Designing a nanobody against ribosomal protein eL18

The target is large ribosomal subunit protein eL18 from Thermoprotei.

Target sequence: MRRVVTTNETMIETLRLLRSKAREKPVWGRVAELLSRPARRRPQVNLSKINRYASDGDFIIVPGKVLGTGKLNKKVTVAAFTFSAKAAQQITSAGGRILTLRDAVNEVQDYTKVKVLV

Starting nanobody, numbered sequentially along the chain: QVQLVESGGGLVQAGGSLRLSCTASGRFLFISNAAWFRQAPGKEREFLATVLWTGEPMYYMDSVKGRFTISRDKGKNTVYLQMDSLKPEDTAVYYCTALSSREPSKMYWGQGTQVTVSS

Predicted starting complex, target first:
């Protein structure tokens, strides 16, 4: 029987990692604070907002969920706690990539391209 | 250079199963996501599923959720699509894709493998 990682376990591991990296890069502390909010206050960002604020090549961090409403025509990396299937589809179809927040900590190379959207 | 080669397509009866493989050649430490798309004749290419570098999480379109399973074997640089409970409307050319973490604007595509589901 396959082990199923619960959302609570994933949240705890994600917050621990982000907080451990905040001393080196304060943005991760900001992401952790936003992600740690009660679910009703956690960011939910749709594709229209990403498309409005992002440029090709940007690294977008959503400390919450990415929703599939709207259109995306920019090639971006988007890291979030979770994605709707439609959001994952549109980001990938536009030639971008999706990441978890845990993976994002190790993937950011140019912090000047990082944008936190709420 | 990254090259993707799909295999495992073929003819299968409705209700049957196929396992597609997509093997990436070249030396890649930099592939972050893999995905499967399909294209039926006269239709636009359709996203099916994606899996992140670590093998989780996975995202599926509703039309295939519960029937298709994406997975990867990092040791073999291979991504799989297990297709169960196949239907005639699943007939299409299936493509795998991969995205580079170092070149995020560059999406690599395989040549495609034909899947035909007869009734």
């Amino acid at each position: 029987m396959r082990r199923v990682v619960t959302t609570n376990e994933t949240m705890i591991e994600t917050l621990r990692l982000l907080r451990s990296k905040a001393r080196e890069k304060p943005v991760w502390g900001r992401v952790a604070e936003l992600l740690s909010r009660p679910a009703r206050r956690r960011p939910q960002v749709n594709l229209s907002k990403i498309n409005r604020y992002a440029s090709d090549g940007d690294f977008i961090i959503v400390p919450g969920k990415v929703l599939g409403t709207g259109k995306l025509n920019k090639k971006v990396t988007v890291a979030a706690f979770t994605f709707s299937a439609k959001a994952a589809q549109q980001i990938t179809s536009a030639g971008g990539r999706i990441l978890t927040l845990r993976d994002a900590v190790n993937e950011v190379q140019d912090y000047t391209k990082v944008k936190v959207l709420v | 250079q990254v090259q993707l080669v799909e295999s495992g397509g073929g003819l299968v009866q409705a209700g049957g199963s196929l396992r597609l493989s997509c093997t990436a050649s070249g030396r890649f430490l930099f592939i972050s996501n893999a995905a499967w798309f399909r294209q039926a004749p006269g239709k636009e290419r359709e996203f099916l599923a994606t899996v992140l570098w670590t093998g989780e999480p996975m995202y599926y379109m509703d039309s295939v959720k519960g029937r298709f399973t994406i997975s990867r074997d990092k040791g073999k640089n291979t991504v799989y699509l297990q297709m169960d409970s196949l239907k005639p409307e699943d007939t299409a050319v299936y493509y795998c894709t991969a995205l580079s973490s170092r070149e995020p604007s560059k999406m690599y595509w395989g040549q495609g493998t034909q899947v035909t589901v007869s009734s």

All structures and binding effects described here are computed predictions, not measurements.

1. What does S32→D/N33→H/L99→S/S101→H do to the starting design? All four binder residues meet target R97: S32 through a hydrogen bond, N33 and L99 by packing, and S101 only faintly. N33 also hydrogen-bonds to the backbone of target I98. Prediction: The mutant ranks far worse. It cannot be placed reliably on the target. Changing so many neighbors of one arginine may be too disruptive, but no single replacement can be blamed.

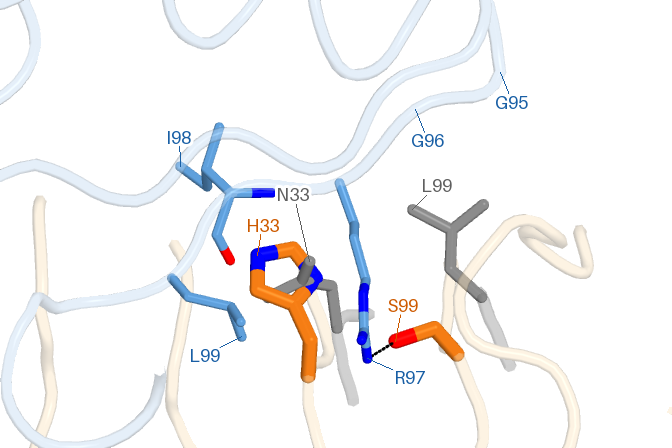
Binder N33→H and L99→S near target R97 and I98, with old side chains in gray, new ones in orange and target residues in blue. Only one of the repeated predictions is pictured each time, with dashes for its possible hydrogen bonds; the discussion ignores those that don't recur across predictions.

2. How does S105→G fare? Binder S105, in CDR3, uses its backbone to hydrogen-bond to target K75. Prediction: This mutant is expected to be a stronger binder and becomes the running best. The glycine loses that bond and only grazes target K75 and G95, so the contacts do not explain the gain. Its flexibility may help the loop settle.

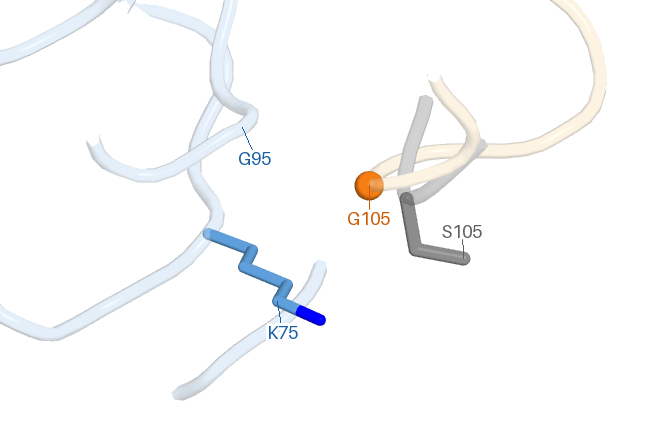
Binder S105→G beside target K75 and G95.

3. What about S32→I? Binder S32, in CDR1, both packs against target R97 and hydrogen-bonds to it. Prediction: The effect is strongly negative. Isoleucine still lies against the arginine but has no hydroxyl to bond with it. Binder F37 and F47 also lose their packing on target T92, although G105 gains a backbone bond to target G95. The serine's small polar group probably helps hold the binder in register.

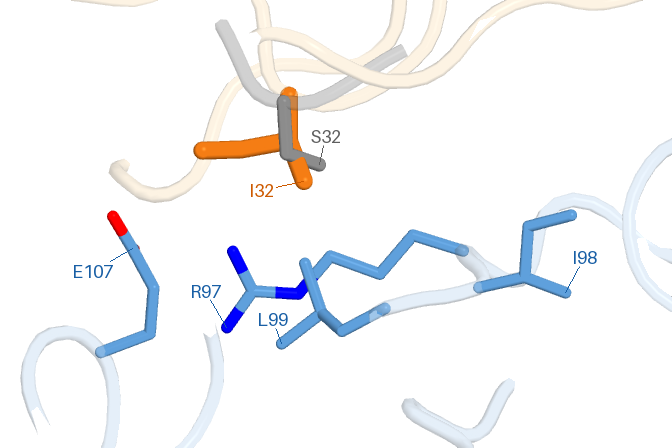
Binder S32→I near target R97, I98 and L99.

4. What happens with T50→G? Binder T50, in CDR2, lightly brushes target A88, T92 and I98. Prediction: The mutant scores far below the running best. No dependable binding arrangement emerges. Threonine suits a β-strand much better than glycine does, so it may support the binding face more than its faint contacts suggest.

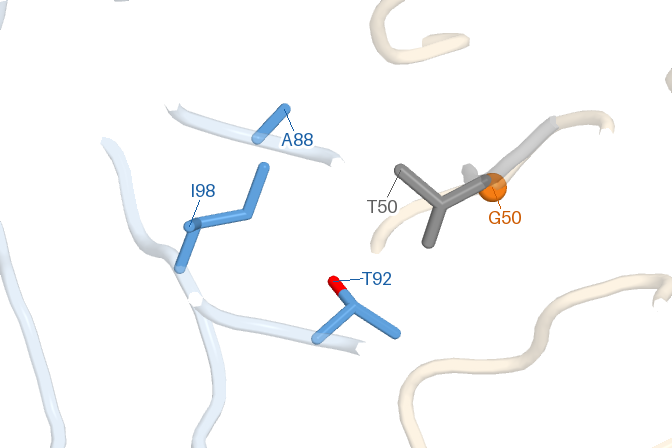
Binder T50→G with target A88, T92 and I98.

5. Where does T50→S/L99→S/S101→Q/M107→N land? Binder L99 and M107 both rest on target G95. Binder T50 skims target A88, T92 and I98, while S101 skims target R97 and E107. Prediction: It ranks much worse, and its position on the target is uncertain. Three of the replacements remove nonpolar bulk, which could leave the binding face poorly filled, though their effects cannot be separated.

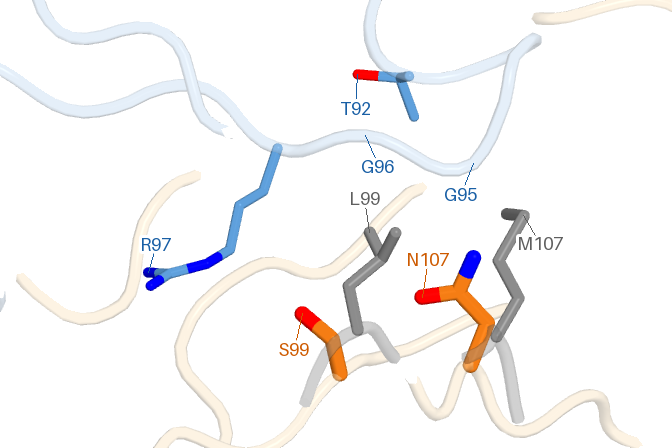
Binder L99→S and M107→N near target T92, G95 and R97.

6. What comes of S32→L/P57→Y/S101→E/G105→W? Binder S32 bonds to target R97, and P57 sits against target T100. Binder S101 has marginal contact with target R97 and E107, as G105 does with target K75 and G95. Prediction: A much weaker binder is expected, with no trustworthy model of the complex. Leucine removes the hydroxyl at position 32, as isoleucine did, but the two new aromatic rings or the added charge could also contribute.

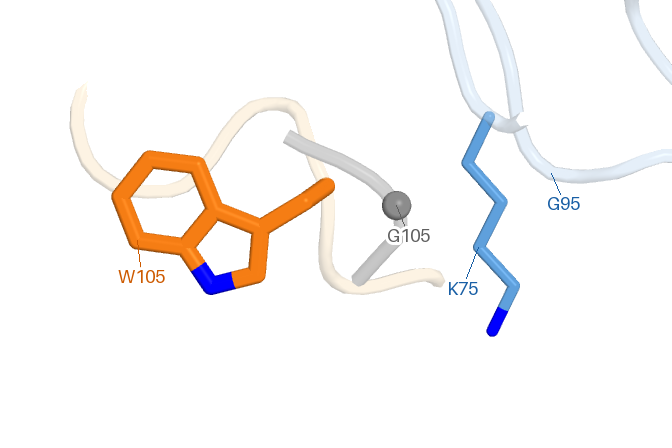
Binder G105→W beside target K75 and G95.

7. What does A35→I change? Binder A35, at the end of CDR1, just reaches target T92. Prediction: The mutant ranks far worse than the running best. It finds no convincing place on the target. A likely reading is that a branched side chain has too little room between the nanobody's sheet and the target helix carrying T92.

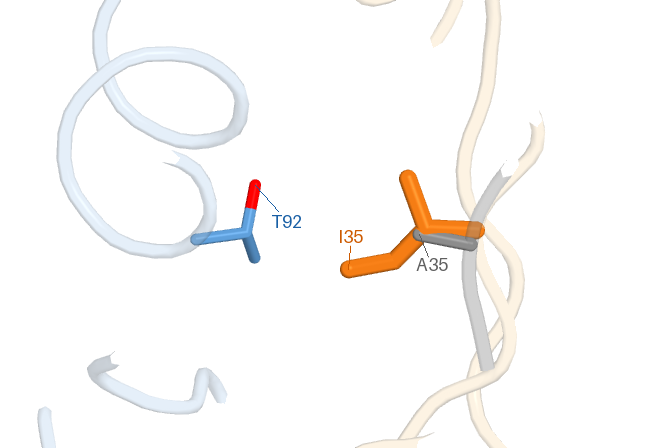
Binder A35→I facing target T92.

8. How about S32→A/T54→L/P57→R/Y59→H? Binder S32 bonds to target R97, T54 grazes target D103, and P57 packs against target T100. Binder Y59 covers target F83, A88 and I98. Prediction: The effect is large and negative. The nanobody docks differently, with A32 near target S93, L54 out of steady contact and R57 bonded to the backbone of target G95. Binder H59 lies against target T92, R97 and I98, bonding to the I98 backbone. These new bonds apparently cannot make up for the original anchors.

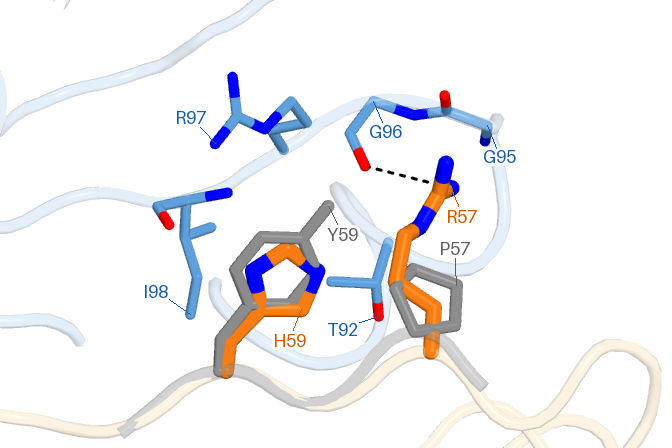
Binder Y59→H and P57→R with target T92, G95, R97 and I98.

9. What is the effect of L99→T? Binder L99, in CDR3, packs against target G95. Prediction: The mutant scores above the running best and takes its place. Threonine makes only light contact with target G95, G96 and R97, so extra packing does not account for the result. A shorter, β-branched side chain may fit more comfortably against this stretch of backbone.

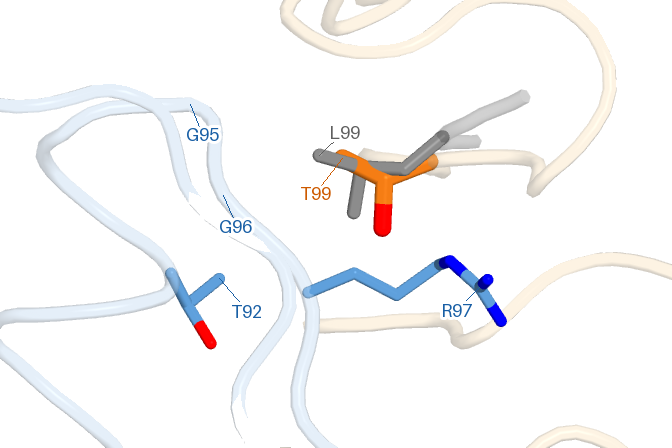
Binder L99→T near target G95, G96 and R97.

10. How does P57→S/S100→W/S101→W/G105→E compare? Binder P57 rests on target T100. Binder S100 and S101 brush target R97, S101 also brushes target E107, and G105 lies near target K75 and G95. Prediction: It ranks about the same, and the running best stays. Binder W101 packs against target E107 and the E105 backbone bonds to target K75, while S57 and W100 make only faint contacts. These CDR3 positions seem to have room for large side chains.

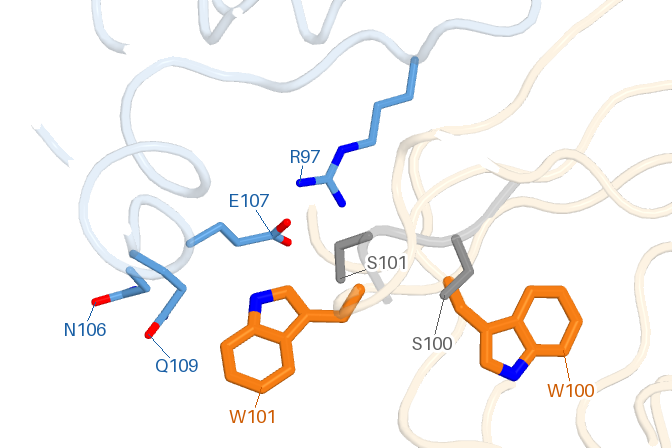
Binder S101→W and S100→W near target R97, E107 and Q109.

11. What follows from Y59→L/S100→Q/S101→E/K106→A? Binder Y59 packs against target F83, A88 and I98 and here also hydrogen-bonds to the F83 backbone. The other three only skim the target, around G95, R97 and E107. Prediction: This is expected to be a far weaker binder, and its placement is unreliable. Losing the tyrosine's ring and hydroxyl is a plausible cause, but so is putting a glutamate near the acidic target E107.

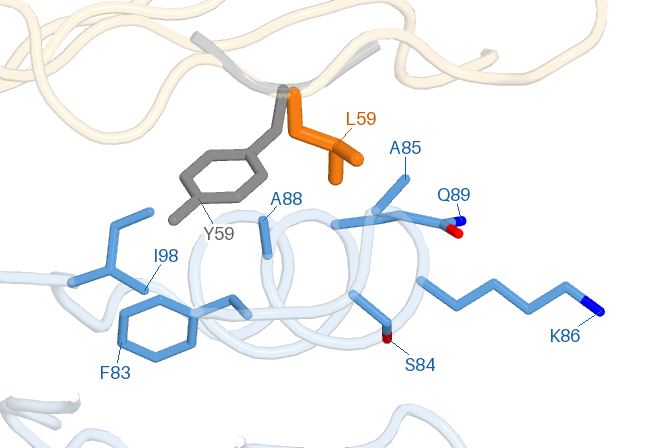
Binder Y59→L with target F83, A88 and I98.

12. What does G55→S/S100→M/R102→Y/P104→T bring? Binder G55, R102 and P104 have no lasting contact with the target, and S100 only grazes target R97. Prediction: The effect is positive, and all four replacements enter the running best. Binder S55 hydrogen-bonds to target D103, while T104 packs against target V76 and bonds to target T77. Binder M100 and Y102 add little direct contact. Nearby, binder T54 now packs on target D103 and the S101 backbone bonds to target R97. The two small hydroxyl side chains probably extend the interface, although neither is tested alone.

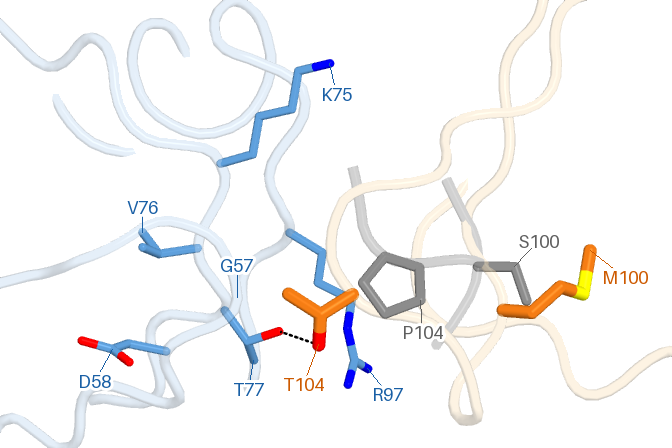
Binder P104→T and S100→M near target V76, T77 and R97.

13. What about T54→D/Y59→L/T99→S/M100→I? Binder T54 lies against target D103, and Y59 against target F83, A88 and I98. Binder T99 and M100 lightly touch target R97, with T99 also near target G96. Prediction: The mutant scores far below the running best. Binder D54 brings a negative charge close to target D103, and L59 packs only on target A85. Binder S99 gains packing on target R97, and S101 and Y102 engage target E107, but N33 and S101 lose contacts with R97, and T104 loses its bond to target T77. Charge repulsion and the missing ring are both likely costs.

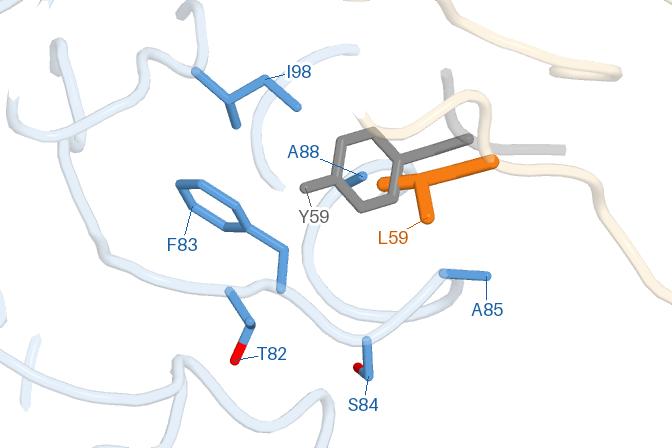
Binder Y59→L near target F83, A85, A88 and I98.

14. How does G105→L turn out? Binder G105 sits at the edge of contact with target K75 and G95. Prediction: The effect is roughly neutral, so glycine stays. Leucine packs against target D56, G57 and K75, but its binder neighbor T104 lets go of target V76 and T77. The loop appears to trade one grip for another.

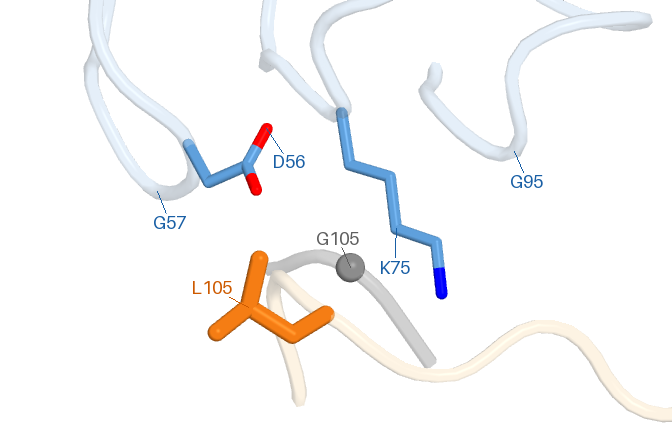
Binder G105→L beside target D56, G57 and K75.

15. What happens with L52→I/E56→G/S101→P/M107→Q? Binder L52 packs against target I98 and L99, and E56 has no stable partner. The backbone of binder S101 bonds to target R97, and M107 rests on target T92. Prediction: The mutant ranks better and is the new running best. Binder I52 keeps the same hydrophobic partners, G56 stays out of contact, and Q107 hydrogen-bonds to the backbone of target T92. Binder P101 only brushes the target and T54 loses its packing on target D103, but Y102 now lies against target E107 and Q109, its backbone bonding to E107. Proline may shape the loop for this reach, though the credit belongs to the set.

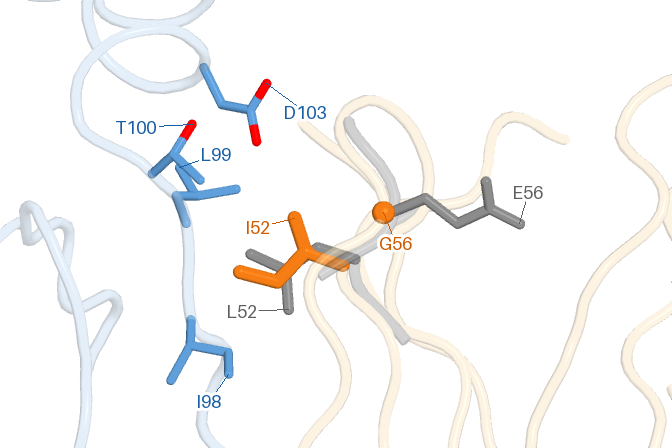
Binder L52→I and E56→G near target I98, L99 and D103.

16. What does F30→S do? Binder F30, in CDR1, makes no consistent contact with the target. Prediction: The mutant scores level with the running best and is not carried forward. Serine does not engage the target either, which probably explains the tolerance. Two backbone bonds disappear, from binder Y102 to target E107 and from binder E103 to target R97, at no evident cost.

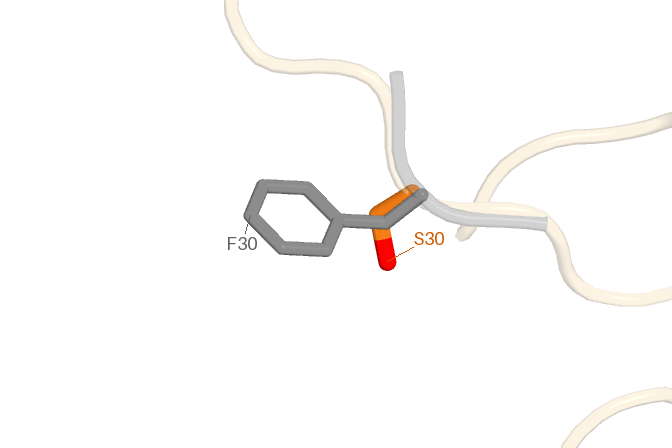
Close-up of binder F30→S, with no target residue near enough to be drawn.

17. How does Y59→R fare? Binder Y59, in CDR2, spreads across target F83, A85, A88 and I98. Prediction: A much weaker binder is expected. The complex can no longer be modelled with confidence. This single replacement shows that the position matters. The patch is nonpolar, so a broad ring likely suits it better than a flexible, charged chain, which also fits the mutants carrying leucine or the smaller histidine.

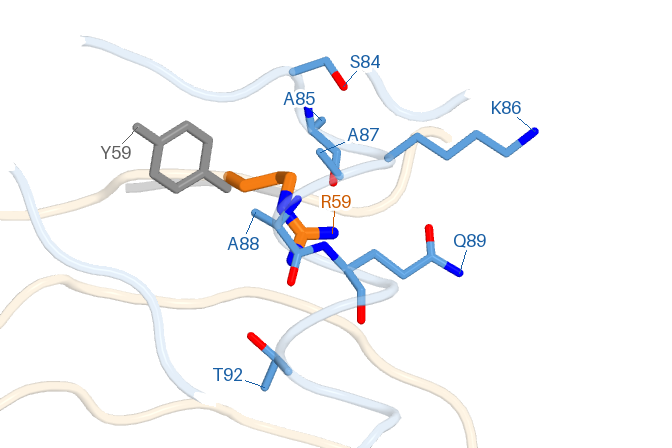
Binder Y59→R near target A85, K86 and A88.

18. Where does N33→H/P57→V/Y102→R/G105→H land? Binder N33 packs on target R97 and bonds to the target I98 backbone, and P57 rests on target T100. Binder Y102 engages target E107 and Q109, while G105 grazes target K75 and G95. Prediction: It ranks about level, leaving the running best in place. Binder H33 preserves the asparagine's contacts and adds target T92, while V57 loses touch. Binder R102 and H105 bond to the backbones of target N106 and G57, respectively. Binder T54 replaces S55 in bonding to target D103, and T104 releases target V76 and T77. Gains and losses seem to cancel.

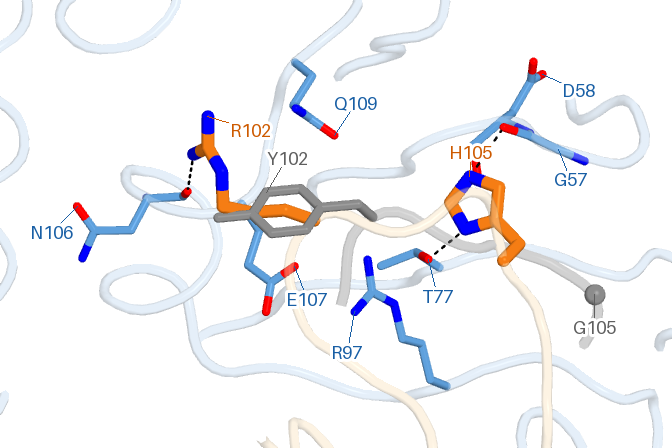
Binder Y102→R and G105→H near target G57, N106, E107 and Q109.

19. What is the effect of P101→K? Binder P101 lightly touches target R97 and E107. Prediction: There is essentially no change, and proline is retained. Lysine packs against target E107, and binder Q107 gains target G95. In exchange, binder F37 loses target S93, T99 loses target R97, and Y102 loses its backbone bond to E107. An opposite charge beside the glutamate seems to bring no net benefit.

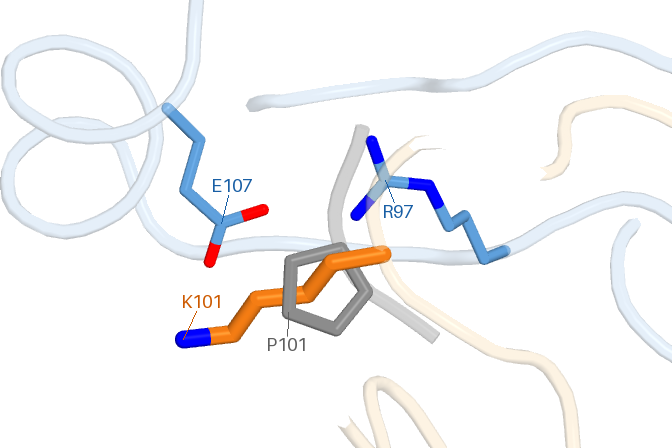
Binder P101→K beside target R97 and E107.

The overall best is mutant 15, which carries the replacements from mutants 2, 9, 12 and 15. It ranks far better than the starting design, and its interface is predicted with confidence.

Final sequence: QVQLVESGGGLVQAGGSLRLSCTASGRFLFISNAAWFRQAPGKEREFLATVIWTSGPMYYMDSVKGRFTISRDKGKNTVYLQMDSLKPEDTAVYYCTATMPYETGKQYWGQGTQVTVSS

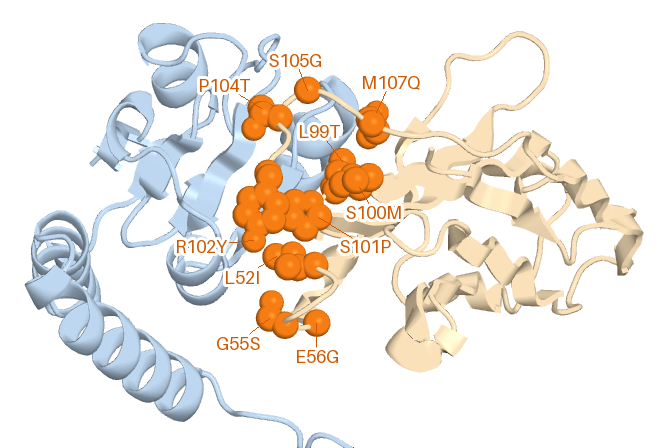
The whole final complex, with the target in pale blue, the binder in pale orange and side chains that differ from the start as orange spheres.

The predictions favor a binder that grips the target's R97–T100 strand and the neighboring helix around A88 and T92. At binder position 32, they favor a small hydroxyl to bond with target R97. Position 33 should bond to the target I98 backbone, as either asparagine or histidine can. Position 59 is best left as tyrosine over the nonpolar patch of target F83, A85, A88 and I98. An aliphatic side chain at binder position 52 covers target I98 and L99, while framework F37 and F47 rest on the helix.

Around that core, the favored design uses compact or polar side chains: binder T99 against target R97, S55 bonded to target D103, T104 to target T77, and Q107 to the target T92 backbone. Binder positions 30, 100 to 102 and 105 are more forgiving, and extra contacts there often just displace others. The predictions argue against a greasy side chain at binder position 32, added bulk at 35, glycine at 50, loss of the tyrosine at 59 and, less certainly, an acid at 54 facing target D103.